Client: My target is the queuosine biosynthesis protein QueD from a Planctomycetota bacterium: MATGLLIELTYKASHFVSRLDHPVHSNPHYHTWEVVLRVAGQIDAHEVQEWMHHTAPHFGDHGDMGVEDIADWWLEHAIARWHADGSPLRVLGVKVMREDGIGAFSESD

My starting design is a 63-residue minibinder: MKTKFEEFVEAMRQAAPEDPEGQAHFFRLNGIDLSPYEGGSEEELFLAAMEEIYENYLERKNQ

In silico complex, binder last:
């Protein structure tokens, strides 16, 4: 039996995907991003939520990153923040969704 | 019947912020300088930006 927490943040930011031959997708454009972090361990959920809020590029730019790259970006940053210093928190995974229904996930080993 | 440019504008409208600060950032990220169009309506500025982005895209493809 596995029990964990889901912590969500929604924000607006731009991205583009330079490898795509498309006038919209290959140029900076905005989505509303929904990020759900899956974590386990004995934690203060408010602390993780505040960290997510300060980490997101609110009205900023993810740059040349597809949705799958943004999912990896969130997972890497969460692991870097929360697995250091013997923290009891375990980052299990992240899901990133665009407002148009396209999303990606990235999972910890 | 819509042109390819008209289709592009419609798609970008869905992918652009509607608030003034967000639109300014959106234009800057796309490398758009609208100083020549200062004083135009919001719609005129948006369309001018879309024309420039689309033309820049076409130029990139032809290189």
């Amino acid at each position: 039996m596995a029990t964990g927490l889901l912590i969500e943040l929604t924000y607006k930011a731009s991205h583009f995907v330079s490898r795509l031959d498309h006038p919209v997708h290959s140029n900076p454009h905005y989505h509303t991003w929904e990020v759900v972090l899956r974590v386990a361990g004995q934690i203060d959920a408010h602390e993780v939520q505040e960290w997510m809020h300060h980490t997101a590029p609110h009205f900023g730019d993810h740059g040349d990153m597809g949705v799958e790259d943004i999912a990896d970006w969130w997972l890497e940053h969460a692991i870097a923040r929360w697995h250091a210093d013997g923290s009891p928190l375990r980052v299990l995974g992240v899901k990133v969704m665009r407002e148009d229904g396209i999303g990606a996930f990235s999972e910890s080993d | 019947m819509k042109t390819k440019f008209e289709e592009f504008v419609e798609a970008m409208r869905q992918a652009a912020p509607e608030d003034p600060e967000g639109q300014a950032h959106f234009f800057r990220l796309n490398g758009i300088d609208l100083s020549p169009y200062e004083g135009g309506s919001e719609e005129e500025l948006f369309l001018a930006a879309m024309e420039e982005i689309y033309e820049n895209y076409l130029e990139r493809k032809n290189q």

How does it sit on the target?

Consultant: The structures and binding outcomes we discuss are all computed, not measured. Three binder helices meet a target loop, Asp21 to Pro28, and the strand residues His29 and Tyr30 that follow.

In helix 1, Phe8 and Met12 cover target Val24, while Ala15 reaches the strand. Helix 2 lies against target Pro28 and Tyr30 and extends to target Gly60 and Asp61. Helix 3 follows the loop, where Arg60 hydrogen-bonds to target Ser26 and Asn27. Residues are the binder's unless we assign them to the target.

Client: Phe8 rests on target Pro23 and Val24, and Phe26 in helix 2 on target Tyr30. Good or bad for predicted binding: p.Phe8Gly with p.Phe26Tyr?

Consultant: Very bad, and no reliable bound arrangement emerges. Glycine removes a hydrophobic ring and tends to loosen helices, while tyrosine adds a hydroxyl that may lack a partner. Either could be responsible.

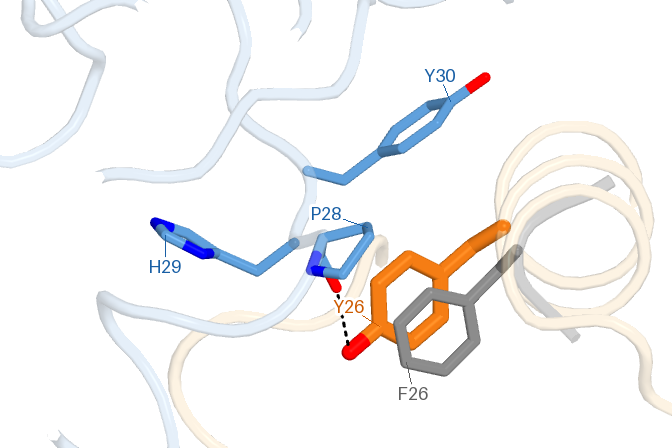
Replacement p.Phe26Tyr near target Pro28, His29 and Tyr30, with the old side chain gray, the new one orange and target residues blue. Only one of the repeated predictions is pictured each time, with dashes for its possible hydrogen bonds; the discussion ignores those that don't recur across predictions.

Client: Asn30 in helix 2 touches target Pro28 and hydrogen-bonds to its backbone. Is the p.Asn30Arg variant expected to lose affinity?

Consultant: Yes, much of the predicted affinity is lost, and the binder's placement becomes uncertain. A short amide suits a nearby backbone group, whereas arginine is probably too long to keep that geometry.

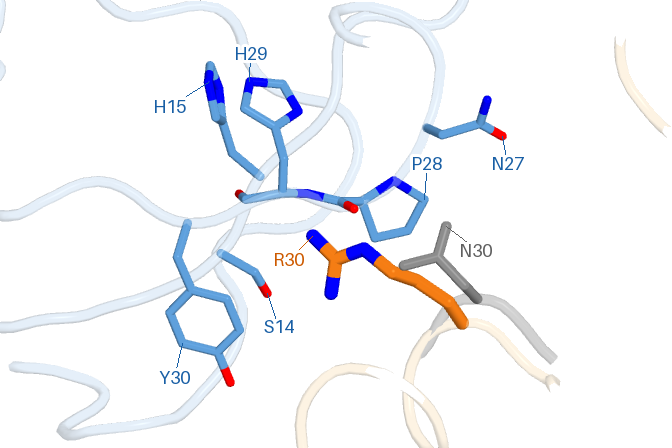
Replacement p.Asn30Arg, overlaid on the earlier pose, near target Asn27, Pro28 and His29.

Client: His25 in helix 2 hydrogen-bonds to target Tyr30 and touches target Gly60. Does p.His25Met leave modelled binding unchanged?

Consultant: No, modelled binding goes up, making this the running best. Met25 only grazes target Tyr30, but Leu29 now meets that ring and Tyr57 gains packing against target Asp21. The benefit may come from these neighbours settling closer.

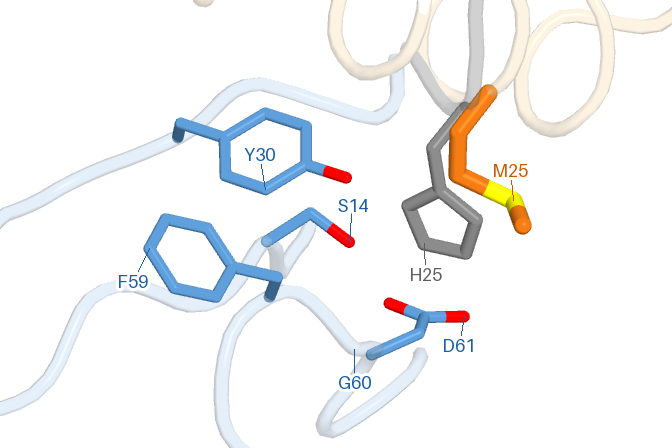
Replacement p.His25Met near target Tyr30, Gly60 and Asp61.

Client: Phe26 meets target Tyr30, Asn30 holds target Pro28, and Tyr57 in helix 3 lies along target Asp21, His22 and Pro23, hydrogen-bonding to the aspartate. Up, down, or flat: predicted binding after p.Phe26Pro, p.Asn30His and p.Tyr57Asn?

Consultant: Sharply down, with no dependable complex to inspect. Proline may distort helix 2, histidine may miss the backbone bond, and asparagine offers much less surface than tyrosine. This round cannot separate those effects.

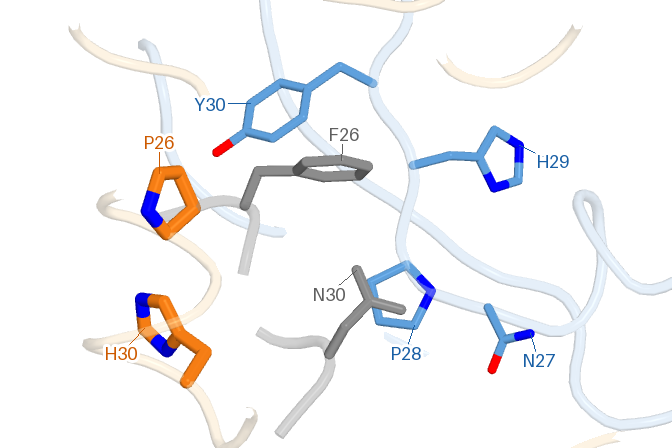
Replacements p.Asn30His and p.Phe26Pro, overlaid on the earlier pose, near target Pro28 and Tyr30.

Client: In helix 3, Ile53 touches target Asn27 and Tyr54 touches target Pro23. What's the predicted binding outcome of p.Ile53Leu and p.Tyr54Trp, together with p.Asn30Arg at the target Pro28 contact?

Consultant: A large reduction, with the binding mode unresolved. Arginine at position 30 is already damaging alone and may suffice here, so we learn little about the other two replacements.

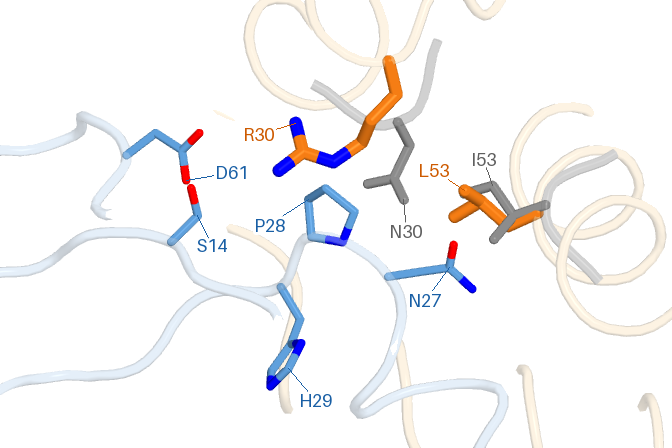
Replacements p.Asn30Arg and p.Ile53Leu, overlaid on the earlier pose, near target Asn27 and Pro28.

Client: Pro17, in a loop, leans on target Tyr30, and Leu29 in helix 2 contacts target Pro28, Tyr30 and Asp61. I'm considering ordering p.Pro17Asp with p.Leu29Ile. Is it predicted to bind better or worse than the running best?

Consultant: Far worse; predicted binding drops and the new contacts are uncertain. Aspartate trades a rigid nonpolar ring for a charge, and isoleucine branches nearer the backbone than leucine. Either might spoil the fit around target Tyr30.

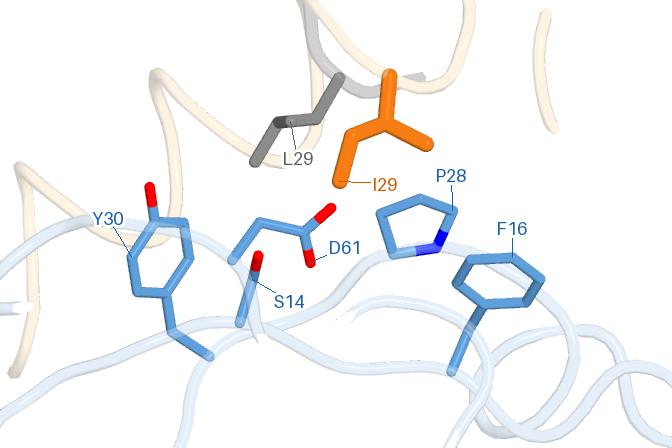
Replacement p.Leu29Ile, overlaid on the earlier pose, near target Pro28, Tyr30 and Asp61.

Client: Pro17 sits against target Tyr30, and Lys61 in helix 3 against target Asp21. Good or bad for computed binding: p.Pro17Lys with p.Lys61Asn?

Consultant: Bad by a wide margin, and the binder finds no well-defined position. Lysine may make the binder's loop floppier, while asparagine removes a positive charge beside the target's aspartate.

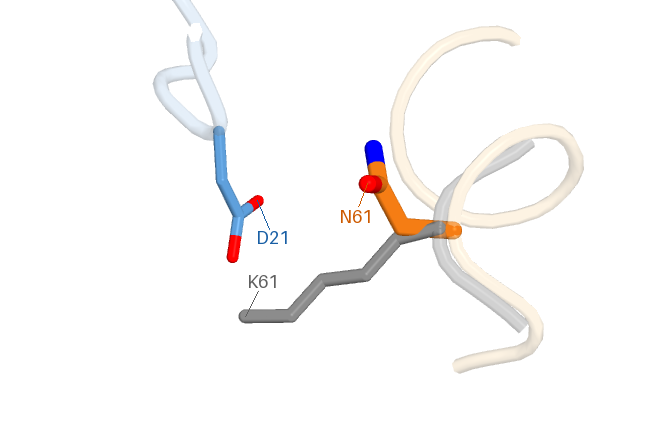
Replacement p.Lys61Asn beside target Asp21.

Client: Ala15 touches target His29 and shares a backbone hydrogen bond with target Tyr30, which Met25 grazes and Phe26 presses against. Does the variant with p.Ala15Val, p.Met25His and p.Phe26Met lose predicted affinity?

Consultant: No, it gains predicted affinity, and all three replacements enter the running best. Val15 keeps alanine's contacts, the restored His25 again bonds to target Tyr30 and touches target Gly60, and Met26 reaches both target His29 and Tyr30. Leu29 loses its packing against target Tyr30, as does Lys61 against target Asp21. Flexible methionine may follow the strand better than a rigid ring, but no single replacement can take the credit.

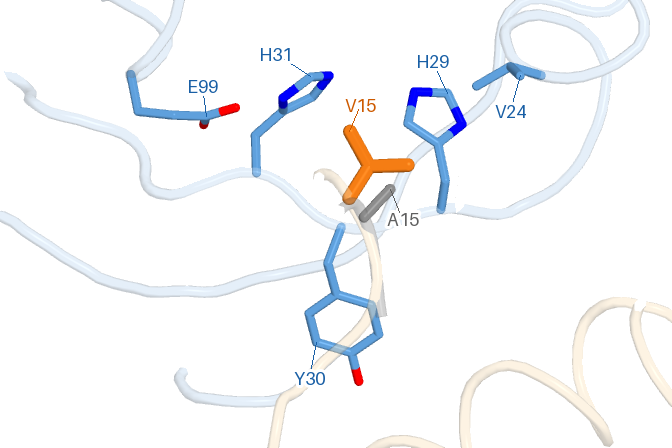
Replacement p.Ala15Val near target His29, Tyr30 and His31.

Client: Asn30 bonds to target Pro28, while target Asp21 has a hydrogen bond with Tyr57 and a salt bridge with Lys61. Do p.Asn30Met, p.Tyr57Leu and p.Lys61His leave predicted binding unchanged?

Consultant: No, predicted binding goes down steeply, leaving no trustworthy picture of the interface. Methionine and leucine cannot reproduce those hydrogen bonds, and histidine is mostly uncharged, so several polar anchors probably weaken together.

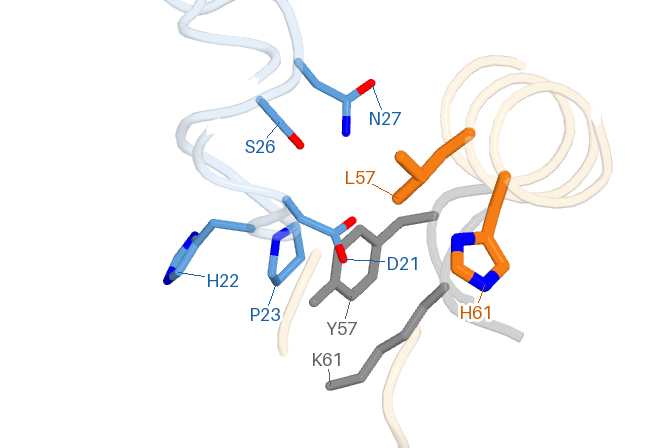
Replacements p.Tyr57Leu and p.Lys61His near target Asp21, His22 and Pro23.

Client: Besides engaging target Asp21, Tyr57 covers target His22 and Pro23. Up, down, or flat: modelled binding after p.Tyr57Trp?

Consultant: About flat, so the running best keeps tyrosine. Trp57 still covers target His22 and Pro23 but gives up target Asp21. Aromatic packing may matter more than the hydrogen bond, or the larger ring may compensate for its loss.

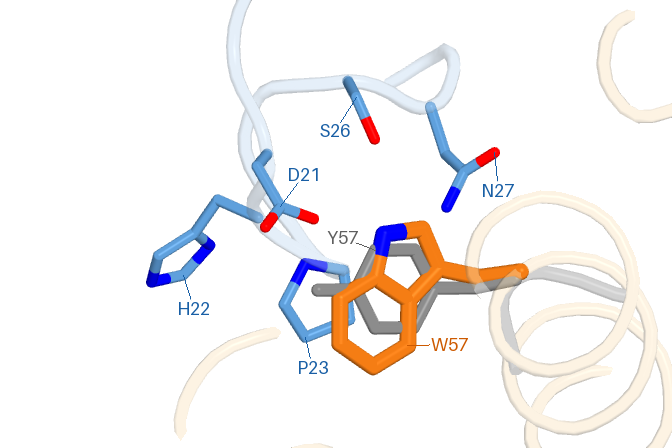
Replacement p.Tyr57Trp near target Asp21, His22 and Pro23.

Client: Leu29 now spans target Pro28 and Asp61. What's the computed binding outcome of p.Leu29Val?

Consultant: A large reduction. Val29 retains both partners, but Met26 loses target His29. Valine is shorter and less suited to helices, so it may shift helix 2, though the contacts alone hardly explain so big a drop.

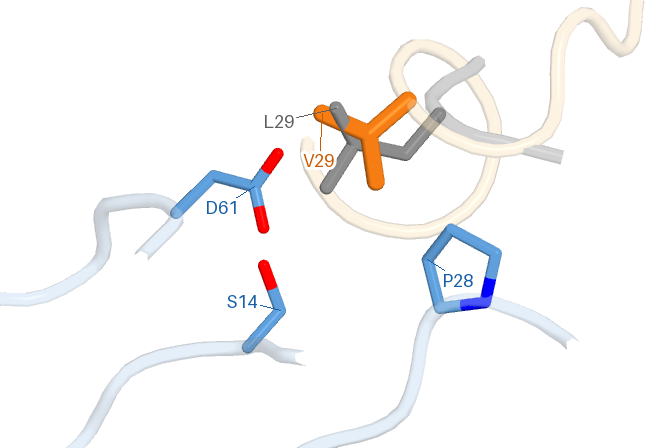
Replacement p.Leu29Val near target Ser14, Pro28 and Asp61.

Client: Phe8 covers target Pro23 and Val24, and Lys61 pairs with target Asp21. If I order p.Phe8Leu with p.Lys61His, should I expect better or worse binding than the running best?

Consultant: Much worse; expected binding drops, and no convincing bound orientation appears. Leucine is hydrophobic but lacks the broad ring, and histidine probably weakens the salt bridge. Their shares of the loss are unknown.

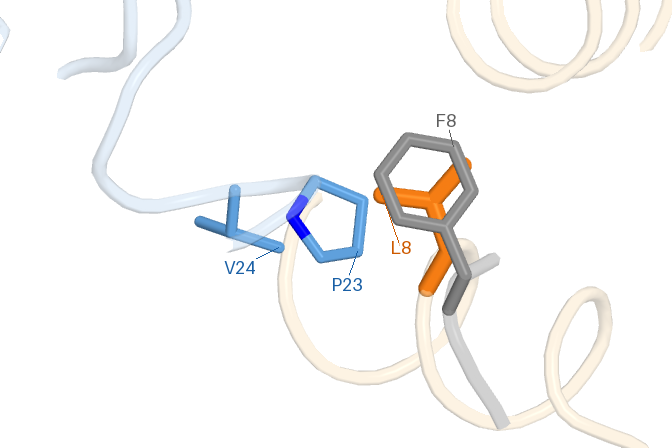
Replacement p.Phe8Leu beside target Pro23 and Val24.

Client: Gly22 in helix 2 just brushes target Tyr30, and Leu29 meets target Pro28 and Asp61. Good or bad for predicted binding: p.Gly22Gln with p.Leu29Val?

Consultant: Bad. Gln22 still only brushes target Tyr30, and Val29 keeps target Pro28 but loses target Asp61. The decline is milder than with valine alone, so glutamine may offset some harm, although the contacts do not show how.

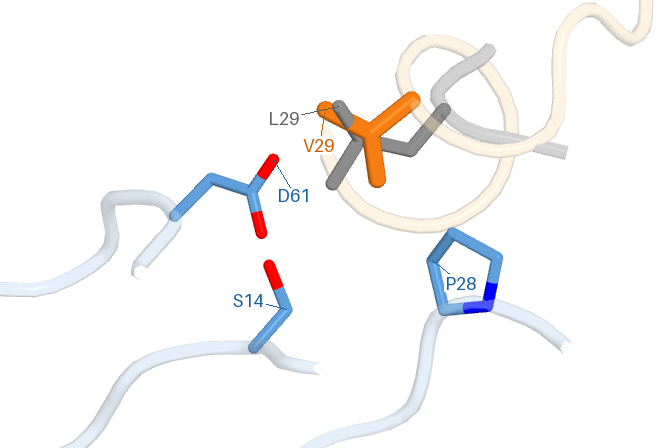
Replacement p.Leu29Val with target Ser14, Pro28 and Asp61.

Client: Return to Phe8, on target Pro23 and Val24. Does p.Phe8Ala alone cost predicted affinity?

Consultant: Yes, predicted affinity falls greatly. Ala8 reaches only target Pro23. Ala11 picks up target Val24, while Tyr57 loses packing against target Asp21. Small methyl groups apparently cannot stand in for a ring over this hydrophobic patch.

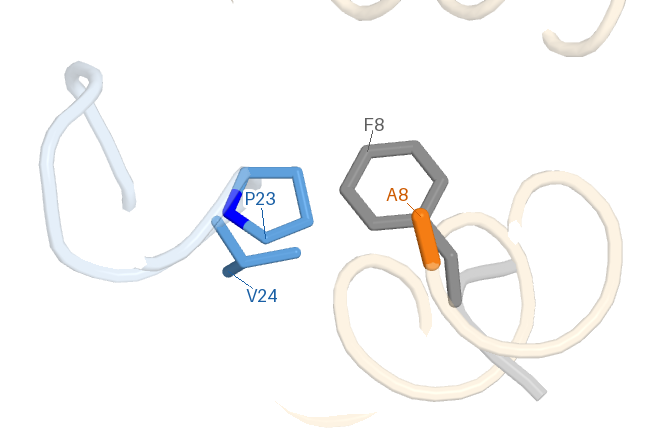
Replacement p.Phe8Ala beside target Pro23 and Val24.

Client: Asn30 still bonds to the backbone of target Pro28. In the present running best, does p.Asn30Arg leave computed binding unchanged?

Consultant: No, computed binding again goes far down, without a settled placement. The changes at positions 15 and 26 do not rescue arginine, which suggests a persistent need for a compact hydrogen-bonding group.

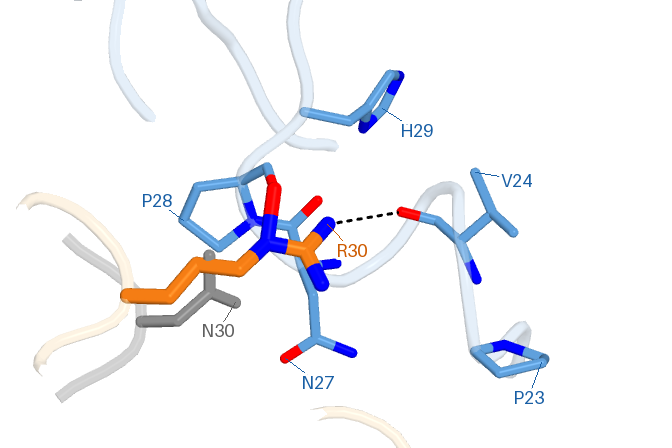
Replacement p.Asn30Arg near target Val24, Asn27 and Pro28.

Client: Pro36 is in a loop with no lasting target contact, and Tyr54 rests on target Pro23. Up, down, or flat: predicted binding after p.Pro36Lys and p.Tyr54Trp?

Consultant: Up, and both join the running best. Trp54 stays on target Pro23, while Lys36 finds no consistent partner. Proline stacks well against aromatic faces, so the broader indole may help, though an indirect effect of the loop replacement is also possible. Tyr57 loses packing against target Asp21 but keeps its hydrogen bond.

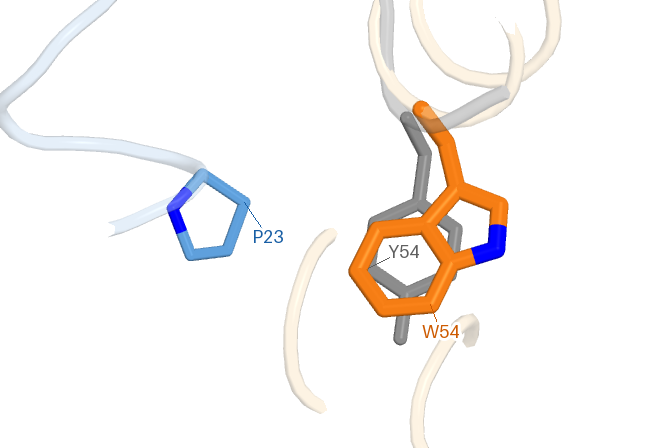
Replacement p.Tyr54Trp beside target Pro23.

Client: Neither Gln14 in helix 1 nor Ala49 in helix 3 touches the target consistently. Before I order p.Gln14Gly with p.Ala49Val, is it modelled to bind better or worse than the running best?

Consultant: Worse; modelled binding drops. Gly14 makes only glancing contact with target Glu99, and Val49 has no regular target partner. The contacts explain little, but both new residues favor helices less and may destabilize the scaffold.

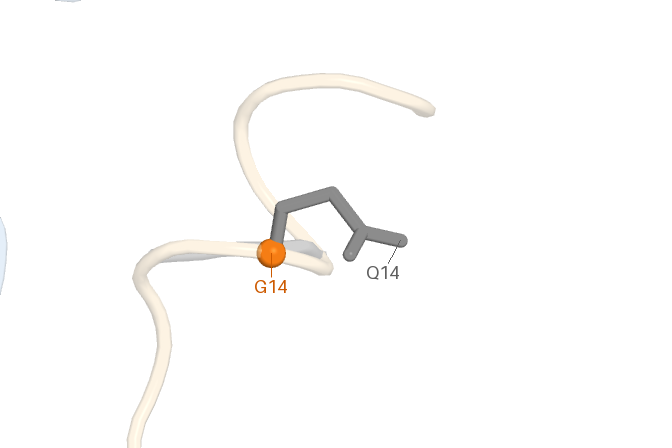
Replacement p.Gln14Gly, with no target residue near enough to draw.

Client: Leu29 meets target Pro28 and Asp61, Asn30 bonds to target Pro28, and Tyr57 engages target Asp21, His22 and Pro23. Good or bad for predicted binding: p.Leu29Pro, p.Asn30Asp and p.Tyr57Glu?

Consultant: Very bad, with a complex too uncertain to read. Proline may kink helix 2, aspartate lacks the amide's hydrogen-bond donor, and glutamate may repel target Asp21. Any of these could contribute.

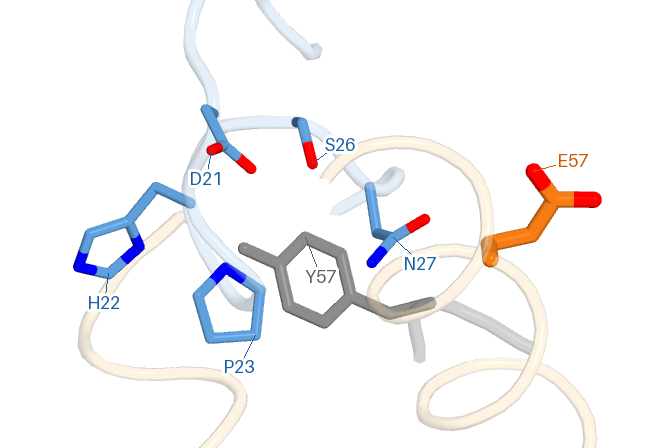
Replacement p.Tyr57Glu, overlaid on the earlier pose, near target Asp21, His22 and Pro23.

Client: Met26 lies across target His29 and Tyr30. What's the expected binding outcome of p.Met26Leu?

Consultant: A reduction, so methionine stays. Leu26 touches the same two residues, which leaves the cause unclear. An unbranched chain may simply fit their rings more closely.

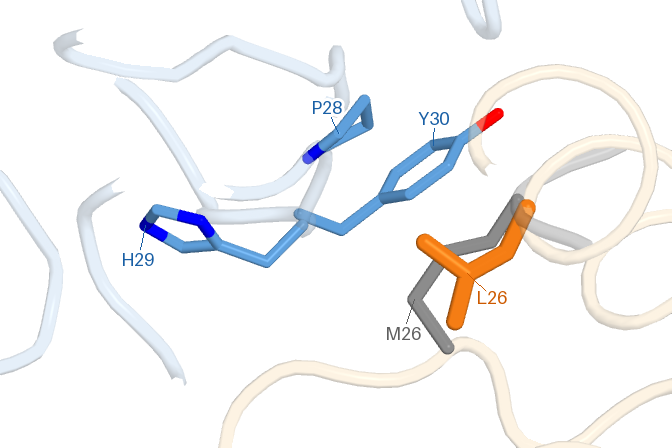
Replacement p.Met26Leu near target Pro28, His29 and Tyr30.

Client: Which design comes out best overall?

Consultant: The one carrying p.Ala15Val, p.Phe26Met, p.Pro36Lys and p.Tyr54Trp: MKTKFEEFVEAMRQVAPEDPEGQAHMFRLNGIDLSKYEGGSEEELFLAAMEEIWENYLERKNQ

It is predicted to bind far better than the starting design, and its interface is modelled with confidence.

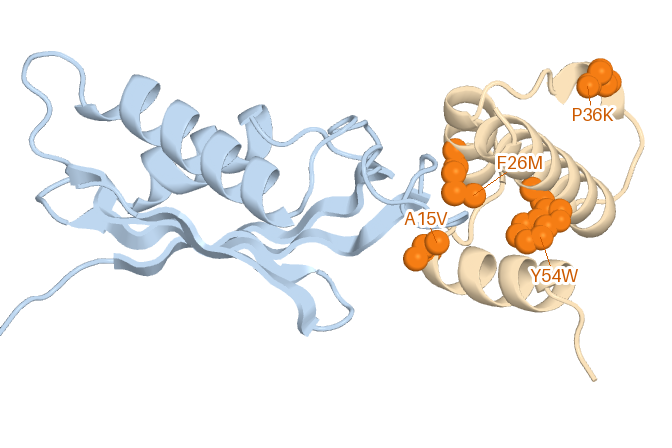
The whole final complex, with the target pale blue, the binder pale orange and side chains that differ from the start as orange spheres.

Client: So what does this target want from a binder?

Consultant: The predictions favor broad hydrophobic cover over target Pro23 and Val24, supplied by Phe8, Met12, Trp54 and either tyrosine or tryptophan at 57. At target Pro28 they favor the short amide of Asn30 and the reach of Leu29. Single replacements give the strongest evidence for positions 8, 29 and 30.

Along target His29 and Tyr30, the favored design has a backbone hydrogen bond from Val15, rigid Pro17 and flexible Met26, which outperforms leucine. Position 25 is less settled, since methionine and histidine each appear in an improvement. Arg60 and Lys61 provide polar contacts to the target loop, though no round isolates their worth.

The predictions argue against shrinking Phe8, or placing valine at 29 or arginine at 30. More tentatively, because the evidence comes from combined replacements, they discourage introducing glycine or proline into helices, replacing Pro17, and removing positive charge or adding negative charge beside target Asp21.